# Tuning a helical minibinder against an Aspergillus NadR/Ttd14 AAA domain protein

The target was a NadR/Ttd14 AAA domain-containing protein from Aspergillus, possibly a single domain of it.

Target sequence: MSTPNQPRNIYLVGAHCTGKTTLVEGLRAHLSTNLVSELYGENAECPAIVDELVRNIMRTDGFTASDVRLPSKGLELQKRTILAQHQAEVNLGNKWFISDRSGIDPIVYAEVVLGRPEAEKLAEMKEWHVLREKMKKAYVIVCEPENASWLSTDRVRMACNDVEEWRSIARAFRTALQSHGIPYVTIPARVEDLGQGMQFVEELLRSSATSGMF

Starting minibinder: SREQAEADLERLMELSVEKDYYLDLVEDAERAAEGAEAYKREYERVSNQLDDLYEEVKERNRRAR

The predicted pose of the binder on its target:
């Protein structure tokens, strides 16, 4: 369980177009200095934000969208994404953070797009084992297709163009989290807009704030 | 209390996994064009339990302020 008085890191995971980035952007503003001070005390820092890394890697390293599906290039892309996530989290030291995606996301996408052998290669990386242990001590929040409509209508329309793959990826996230022993929460069905989504995250944080004060 | 907060989180995680278990069964049954209705009822039951627990978490947080 958690050590006393340390905020849990937060990972938002799930298939593309489920509203993760919208929620992270909302949380960036919502978790103000005032709110963080209320939750964790006047000396508490706002969480760092780890943005989704794969797009930047594709741009800087010259991967195209079609490369994602190529066995060699696709695997290399996902490997670099795990390494980048690991480095980004290491660079934060003991600062707590909210991450748009996680180390499991490349593994899930590799399994669905490339196949299980490629996902297993990624799962053997020592960097993944470090990331997995950190995720097991965090809030891992799964953004599901069923909840996506309230986060972004434009993104939902785009995802519906390939609904079967989209749902396959979402299911692969659920399977991978369970098989890697990573506890997670899903967003409650009664959460029906961005404000309520941010409140859900806030309430998790309040629940973990010091119990001795209450 | 800290013990209650930890118990709430553990239960939210358990309900999340159980909810997803039935979601997977619903999806499998719909793909096979058979038998989804009972799994949908179980999915909805577990989803309601998760939602109700979340309301309790919010109330406990409110009282702790």
């Amino acid at each position: 369980m958690s050590t006393p008085n340390q905020p849990r890191n937060i990972y938002l995971v799930g298939a593309h177009c489920t509203g993760k980035t919208t929620l992270v952007e909302g949380l960036r503003a919502h978790l103000s200095t005032n709110l963080v001070s209320e939750l964790y005390g006047e000396n508490a820092e706002c969480p760092a934000i780890v943005d989704e890394l794969v797009r930047n890697i594709m741009r800087t390293d010259g991967f195209t969208a079609s490369d994602v599906r190529l066995p060699s290039k696709g695997l290399e892309l996902q490997k670099r994404t795990i390494l980048a996530q690991h480095q980004a989290e290491v660079n934060l030291g003991n600062k707590w953070f909210i991450s748009d995606r996680s180390g499991i996301d490349p593994i899930v996408y590799a399994e669905v797009v490339l196949g299980r052998p490629e996902a297993e290669k990624l799962a053997e990386m020592k960097e993944w084992h470090v990331l997995r242990e950190k995720m097991k001590k965090a809030y891992v929040i799964v953004c599901e297709p069923e909840n996506a409509s309230w986060l972004s209508t434009d993104r939902v329309r785009m995802a519906c163009n390939d609904v079967e793959e989209w749902r396959s990826i979402a299911r692969a996230f659920r399977t991978a989290l369970q098989s890697h022993g990573i506890p997670y929460v899903t967003i409650p069905a009664r959460v029906e807009d961005l404000g309520q989504g941010m409140q859900f995250v806030e309430e998790l944080l309040r629940s973990s704030a010091t119990s001795g004060m209450f | 209390s800290r013990e209650q907060a930890e118990a709430d989180l553990e239960r939210l995680m358990e309900l999340s996994v159980e909810k997803d278990y039935y979601l997977d069964l619903v999806e499998d049954a719909e793909r096979a064009a058979e038998g989804a209705e009972a799994y949908k009822r179980e999915y909805e039951r577990v989803s309601n339990q998760l939602d109700d627990l979340y309301e309790e978490v919010k109330e406990r947080n409110r009282r702790a302020r």

All structures and binding effects described here were computed, and none was tested experimentally.

The 65-residue binder laid two helices against the target. The first ran across target residues Pro183 to Thr186 and presented acidic side chains to target Arg171 and Arg174. The second crossed the target's Pro188 to Arg190 loop and followed the helix bearing Phe200 and Glu203. Mutations were always in the binder, and residues numbered above 65 belong to the target. Each candidate was built on, and compared with, the best design so far.

## 1. p.Ser16Lys + p.Glu27Arg

In the first helix, Ser16 sat against target Tyr184 and Val185 and hydrogen-bonded to the backbone and side chain of Thr186, while Glu27 paired with target Arg174. The predicted loss was large, and the starting design was kept. No reliable pose emerged, so the new contacts were unknown. Lysine may have been too long for the serine's site, and arginine may have repelled Arg174.

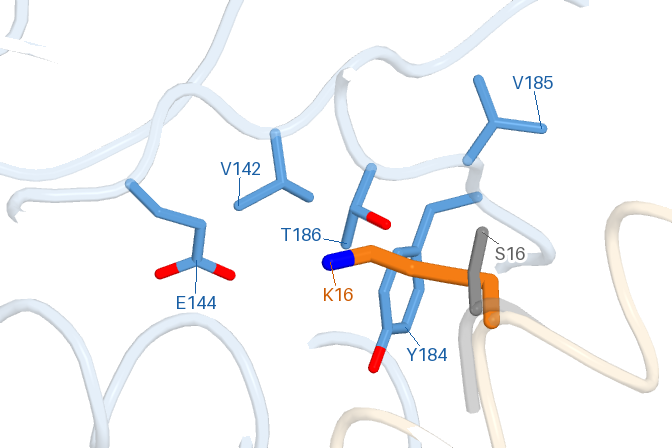
The p.Ser16Lys mutation is overlaid on the earlier pose near target Tyr184, Val185 and Thr186, with the old side chain gray, the new one orange and target residues blue. In every panel, a dashed line is a polar contact in that particular model; some don't hold up in repeat predictions, and the text doesn't count them.

## 2. p.Leu12Met + p.Asp51Tyr

Leu12, in the first helix, only grazed target Val185 and Leu204. Asp51, in the second, lay on the target's Pro188 loop, hydrogen-bonding to the Ala189 backbone and forming a salt bridge with Arg190. Predicted binding was greatly improved, and both mutations were carried forward.

Met12 packed against target Phe200 and Leu204, and Tyr51 against Pro188 and Arg190. Binder Lys19 gained contacts with target Glu144 and Thr186, while binder Asp52 lost its bridge to Arg190. Better nonpolar packing probably outweighed the lost polar bonds, although neither mutation could be credited alone.

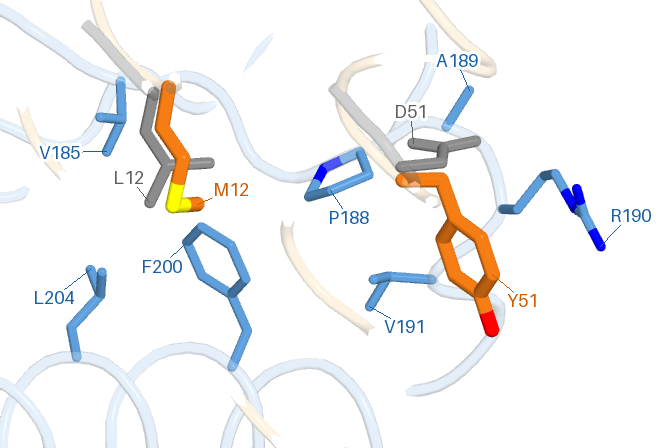
The p.Leu12Met + p.Asp51Tyr pair is shown with target Pro188, Arg190, Phe200 and Leu204.

## 3. p.Ala33Gly

Ala33 lay in the loop between the binder's helices and had no lasting contact with the target. The predicted effect was positive, making this the best design so far. Gly33 stayed clear of the target too, though distant binder Asn61 picked up packing against target Ser207. Glycine may have eased the turn and let the helices settle, but the contacts did not establish a cause.

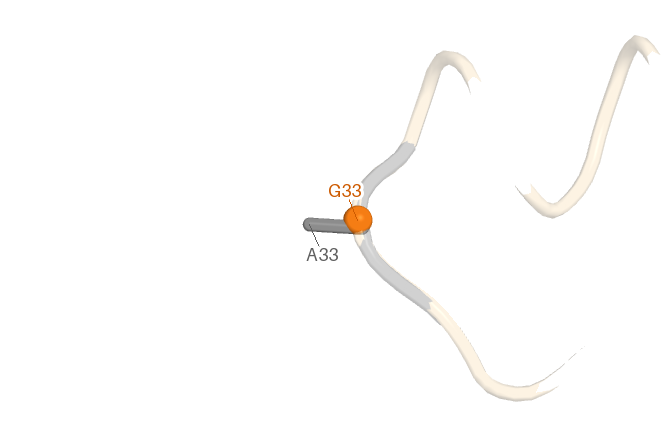
The p.Ala33Gly site is shown, with no target residue near enough to draw.

## 4. p.Arg2Lys + p.Asn48Arg

Arg2 brushed the target's tail from Ser211 to Met213, and Asn48, in the second helix, just reached target Arg190. Predicted binding was essentially unchanged, and neither mutation was kept. Lys2 and Arg48 made only glancing contacts, suggesting that both positions were peripheral.

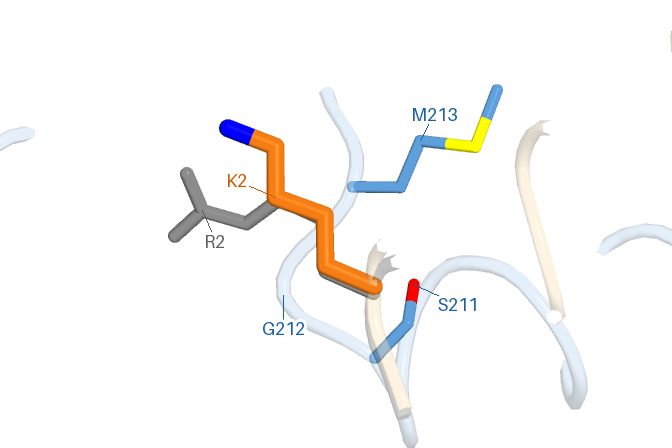
The p.Arg2Lys mutation appears beside target Ser211, Gly212 and Met213.

## 5. p.Asp20Leu + p.Arg65Met

Asp20 touched target Arg174 and hydrogen-bonded to Tyr184, but sat near the like charge of Glu144. The terminal Arg65 bridged to target Glu38 while lying against positively charged Arg206. The predicted effect was neutral, so the pair was dropped. Leu20 packed against Glu144, Arg174 and Tyr184, and Met65 against Arg206. Relief of repulsion may have been offset by lost polar bonds, including binder Lys19's bridge to Glu144.

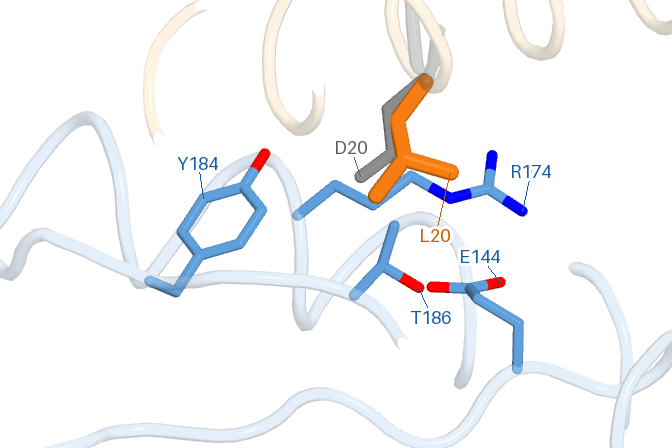
Target Glu144, Arg174 and Tyr184 are drawn around p.Asp20Leu.

## 6. p.Asp24Gln

From the first helix, Asp24 formed salt bridges with target Arg171 and Arg174. Replacing it left predicted binding about the same, and the aspartate stayed. Gln24 still lay against Arg171 and hydrogen-bonded to Arg174, while binder Glu27 replaced Asp28 as a partner for Arg171. Neighboring acids seemed able to cover for one another.

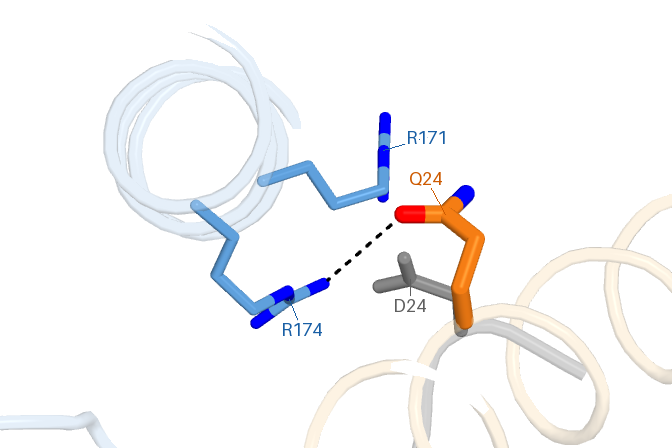
The p.Asp24Gln mutation is shown with target Arg171 and Arg174.

## 7. p.Val17Gln + p.Asn61Tyr

Val17 rested on target Tyr184. Asn61, late in the second helix, hydrogen-bonded to the backbone and side chain of target Glu203 and touched Arg206 and Ser207. Predicted binding was reduced, and the candidate was discarded.

Gln17 still met Tyr184, but Tyr61 retained only the Ser207 contact. Losing the small amide's hydrogen bonds was a plausible cause, although a cost from the more polar residue at 17 could not be excluded.

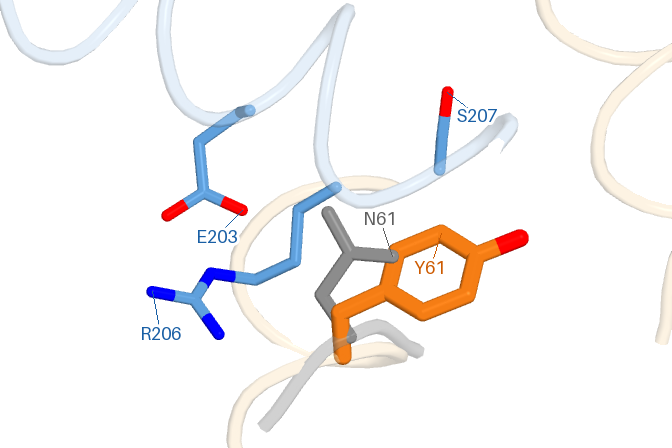
Target Glu203, Arg206 and Ser207 are drawn around p.Asn61Tyr.

## 8. p.Leu23Gln + p.Tyr54Phe

Leu23 leaned on target Arg174. Tyr54 nestled among target Pro188, Val191, Phe200 and Glu203, hydrogen-bonding to the Phe200 backbone. There was no clear predicted gain or loss, and neither mutation was retained. Gln23 hardly reached Arg174, while Phe54 packed against Val191, Gln199, Phe200 and Glu203. The ring apparently mattered more than its hydroxyl.

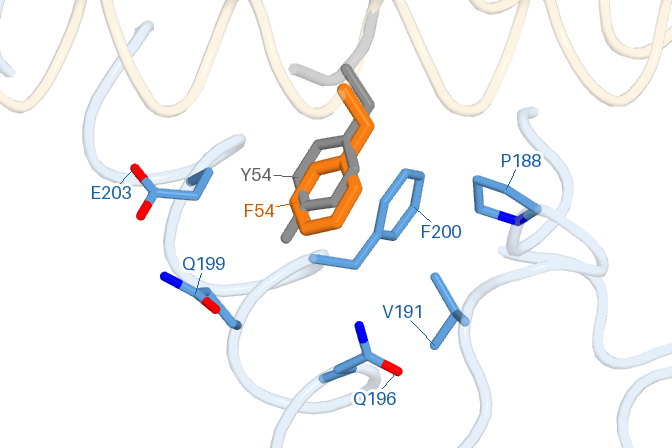
The p.Tyr54Phe mutation appears among target Val191, Gln199, Phe200 and Glu203.

## 9. p.Ala64Met

Ala64, at the end of the second helix, touched target Thr210. The predicted effect was negligible, so alanine remained. Met64 met the same threonine and nothing more, suggesting that extra length had little to engage here.

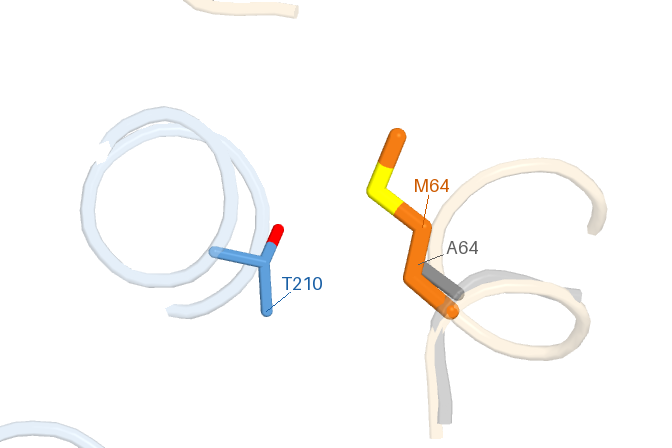
The p.Ala64Met mutation is shown next to target Thr210.

## 10. p.Asp28Trp

Asp28, late in the first helix, paired with target Arg171. Predicted binding held steady, and the mutation was left behind. Trp28 found no stable partner and binder Asp24 also lost hold of Arg171, but binder Glu27 bridged to that arginine, perhaps compensating.

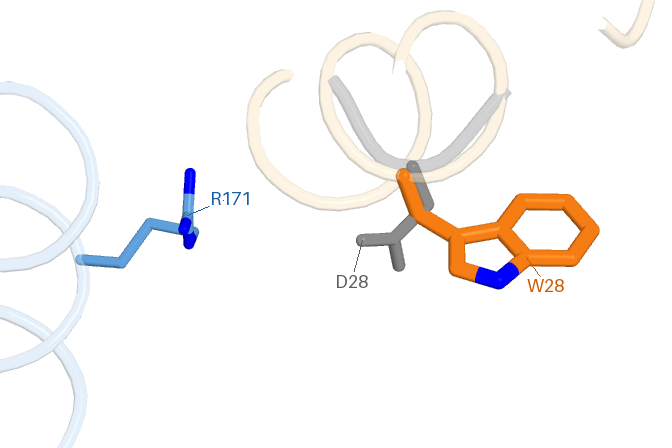
Target Arg171 is drawn with p.Asp28Trp.

## 11. p.Arg2Gln + p.Tyr51Phe

Arg2 skimmed the target's tail, and Tyr51 covered target Pro188 and Arg190. This pair made no appreciable difference to predicted binding and was not adopted. Gln2 settled against Ser211, and Phe51 preserved the tyrosine's packing, so the hydroxyl at 51 looked dispensable.

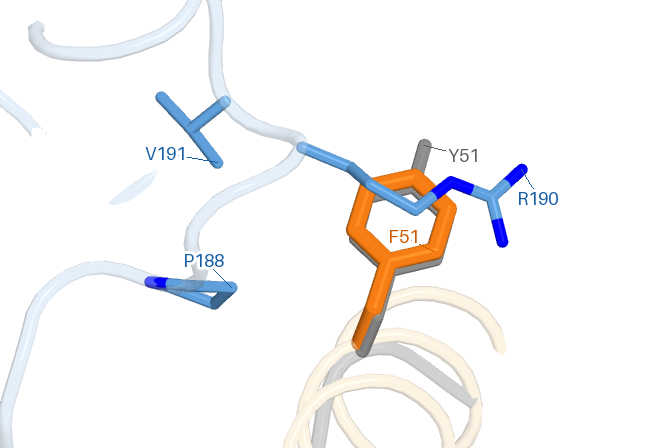
The p.Tyr51Phe mutation appears with target Pro188, Arg190 and Val191.

## 12. p.Asp20Tyr + p.Leu23Asn

Asp20 and Leu23 both lay against target Arg174, with Asp20 also bonded to Tyr184. Predicted binding was effectively unchanged, and both original residues stayed. Tyr20 packed against target Glu144, Arg174 and Thr186 and hydrogen-bonded to Glu146, while Asn23 scarcely met Arg174. Binder Lys19 lost its Glu144 and Thr186 contacts, so the ring may simply have traded one set of interactions for another.

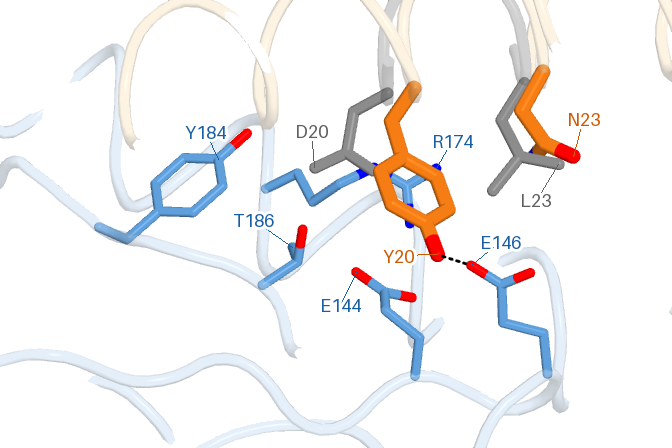
The p.Asp20Tyr + p.Leu23Asn pair is shown with target Glu144, Glu146, Arg174 and Thr186.

## 13. p.Arg2Lys + p.Glu6Asp

At the start of the first helix, Arg2 lightly touched the target's tail and Glu6 rested on its Met213. With a neutral predicted effect, the pair was set aside. Lys2 packed against Ser211, whereas the shorter Asp6 lost steady contact. These tail interactions probably contributed little.

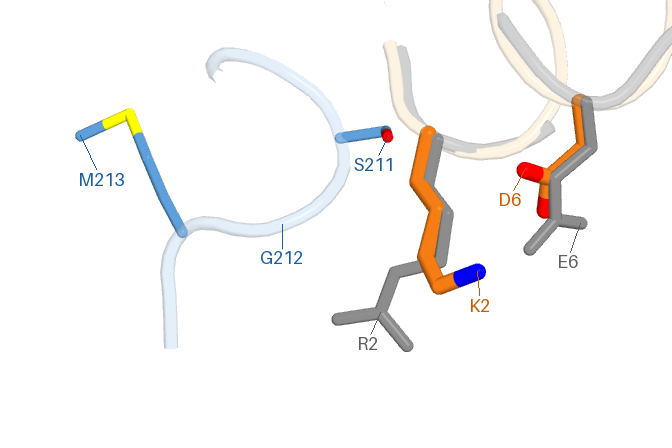
Target Ser211, Gly212 and Met213 are drawn with p.Arg2Lys + p.Glu6Asp.

## 14. p.Leu23Asp + p.Glu27Tyr

Both old residues engaged target Arg174, Leu23 through packing and Glu27 through charge. Predicted binding stayed about level, and neither mutation was kept. Tyr27 lay against target Arg167, while binder Asp23 and Asp20 formed bridges to Arg174. That arginine seemed to accept a countercharge from several positions.

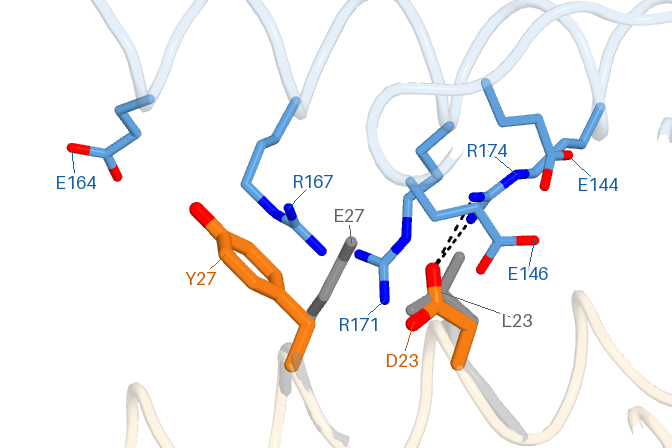
The p.Leu23Asp + p.Glu27Tyr pair appears with target Arg167, Arg171 and Arg174.

## 15. p.Met13Leu + p.Arg65His

Met13 sat on target Pro183, and Arg65 contacted target Glu38 and Arg206. Neither a predicted gain nor a loss followed, and the candidate was dropped. Leu13 spread across Pro183, Tyr184 and Val185, but His65 only grazed Arg206, and binder Ser16 lost its bond to the Thr186 side chain. Broader packing may have balanced those losses.

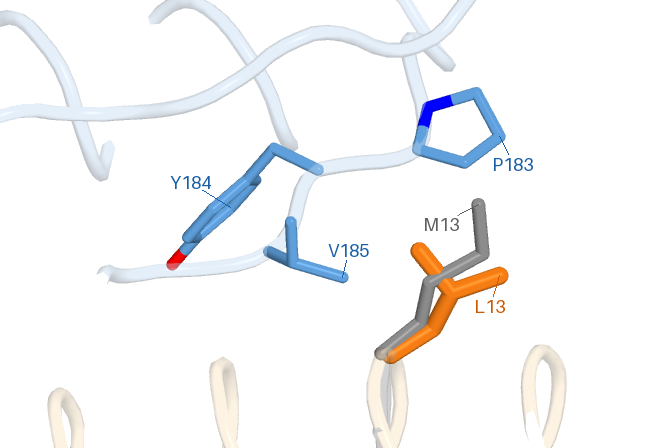
The p.Met13Leu mutation is shown with target Pro183, Tyr184 and Val185.

## 16. p.Asp20Ser + p.Ala64Glu

Asp20 touched target Arg174 and bonded to Tyr184 near acidic Glu144, while Ala64 met target Thr210. The predicted effect was neutral, and the pair was not retained. Ser20 kept the Arg174 and Tyr184 contacts without the charge, and Glu64 hardly touched Thr210. Binder Lys19 lost its bridge to Glu144, as with the other replacements at 20, possibly canceling any benefit.

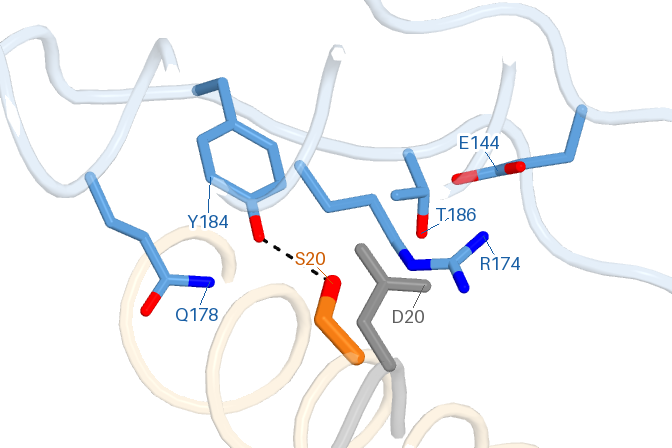
Target Glu144, Arg174, Tyr184 and Thr186 are drawn around p.Asp20Ser.

## 17. p.Glu27Gln

Glu27 formed a salt bridge with target Arg174. Swapping its acid for an amide left predicted binding much as it was, so glutamate remained. Gln27 only brushed target Arg167 and Arg174, and binder Asp20 took up the bridge, which probably cushioned the change.

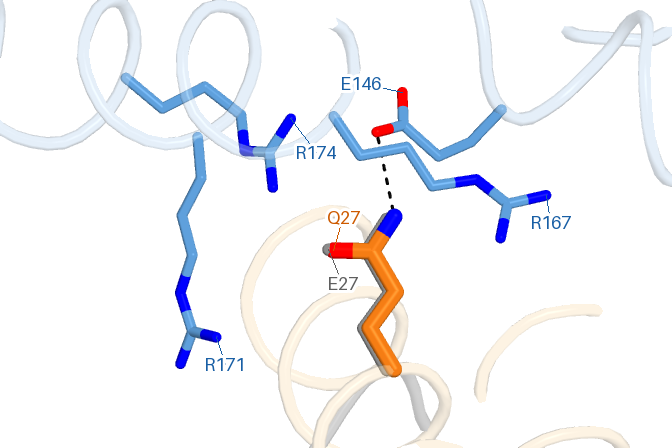
The p.Glu27Gln mutation appears near target Arg167, Arg171 and Arg174.

## 18. p.Arg31Ser + p.Tyr54Trp

Arg31 paired with target Glu164 but lay near the like charge of Arg171, and Tyr54 occupied the patch around target Val191 and Phe200. Predicted binding showed no real change, and neither mutation was adopted. Ser31 made no persistent contact, removing an attraction and a repulsion together. Trp54 packed against Val191, Gln199 and Phe200, suggesting room for a larger ring.

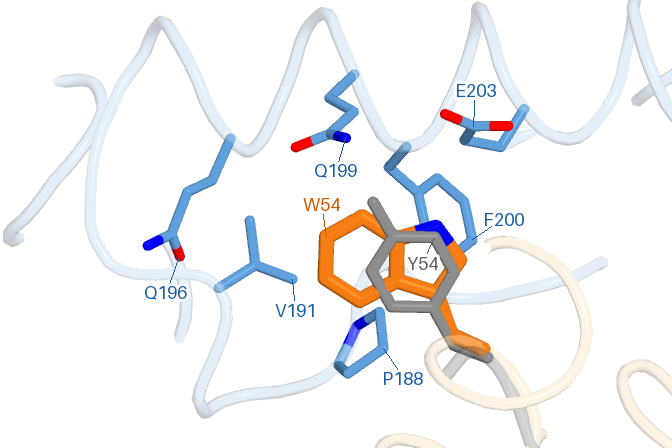
The p.Tyr54Trp mutation is shown among target Val191, Gln199 and Phe200.

## The final design and what the target wants

The best design overall was candidate 3, carrying p.Leu12Met + p.Ala33Gly + p.Asp51Tyr. It showed a large predicted gain over the start, and its interface was modeled with confidence.

Final sequence: SREQAEADLERMMELSVEKDYYLDLVEDAERAGEGAEAYKREYERVSNQLYDLYEEVKERNRRAR

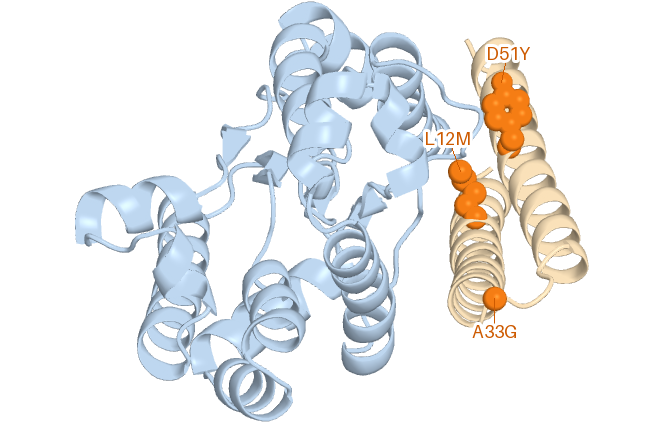
The final complex is shown with the target pale blue, the binder pale orange and side chains that differ from the start as orange spheres.

The predictions favored nonpolar coverage of the target's Pro188 loop and Phe200 helix. That meant methionine at binder position 12 together with tyrosine or phenylalanine at 51, beside an aromatic ring at 54. They also favored glycine at 33 in the connecting loop.

Small hydrogen-bonding residues appeared to anchor each helix, with Ser16 on target Thr186 and Asn61 on target Glu203. The predictions argued against bulky replacements there, although the accompanying mutations, arginine at 27 and glutamine at 17, may have shared the blame.

Opposite target Arg171 and Arg174, the models accepted several arrangements of acids across positions 20 to 28, so the safer choice was to keep that face acidic and avoid adding positive charge. Changes near either end of the binder offered no predicted advantage.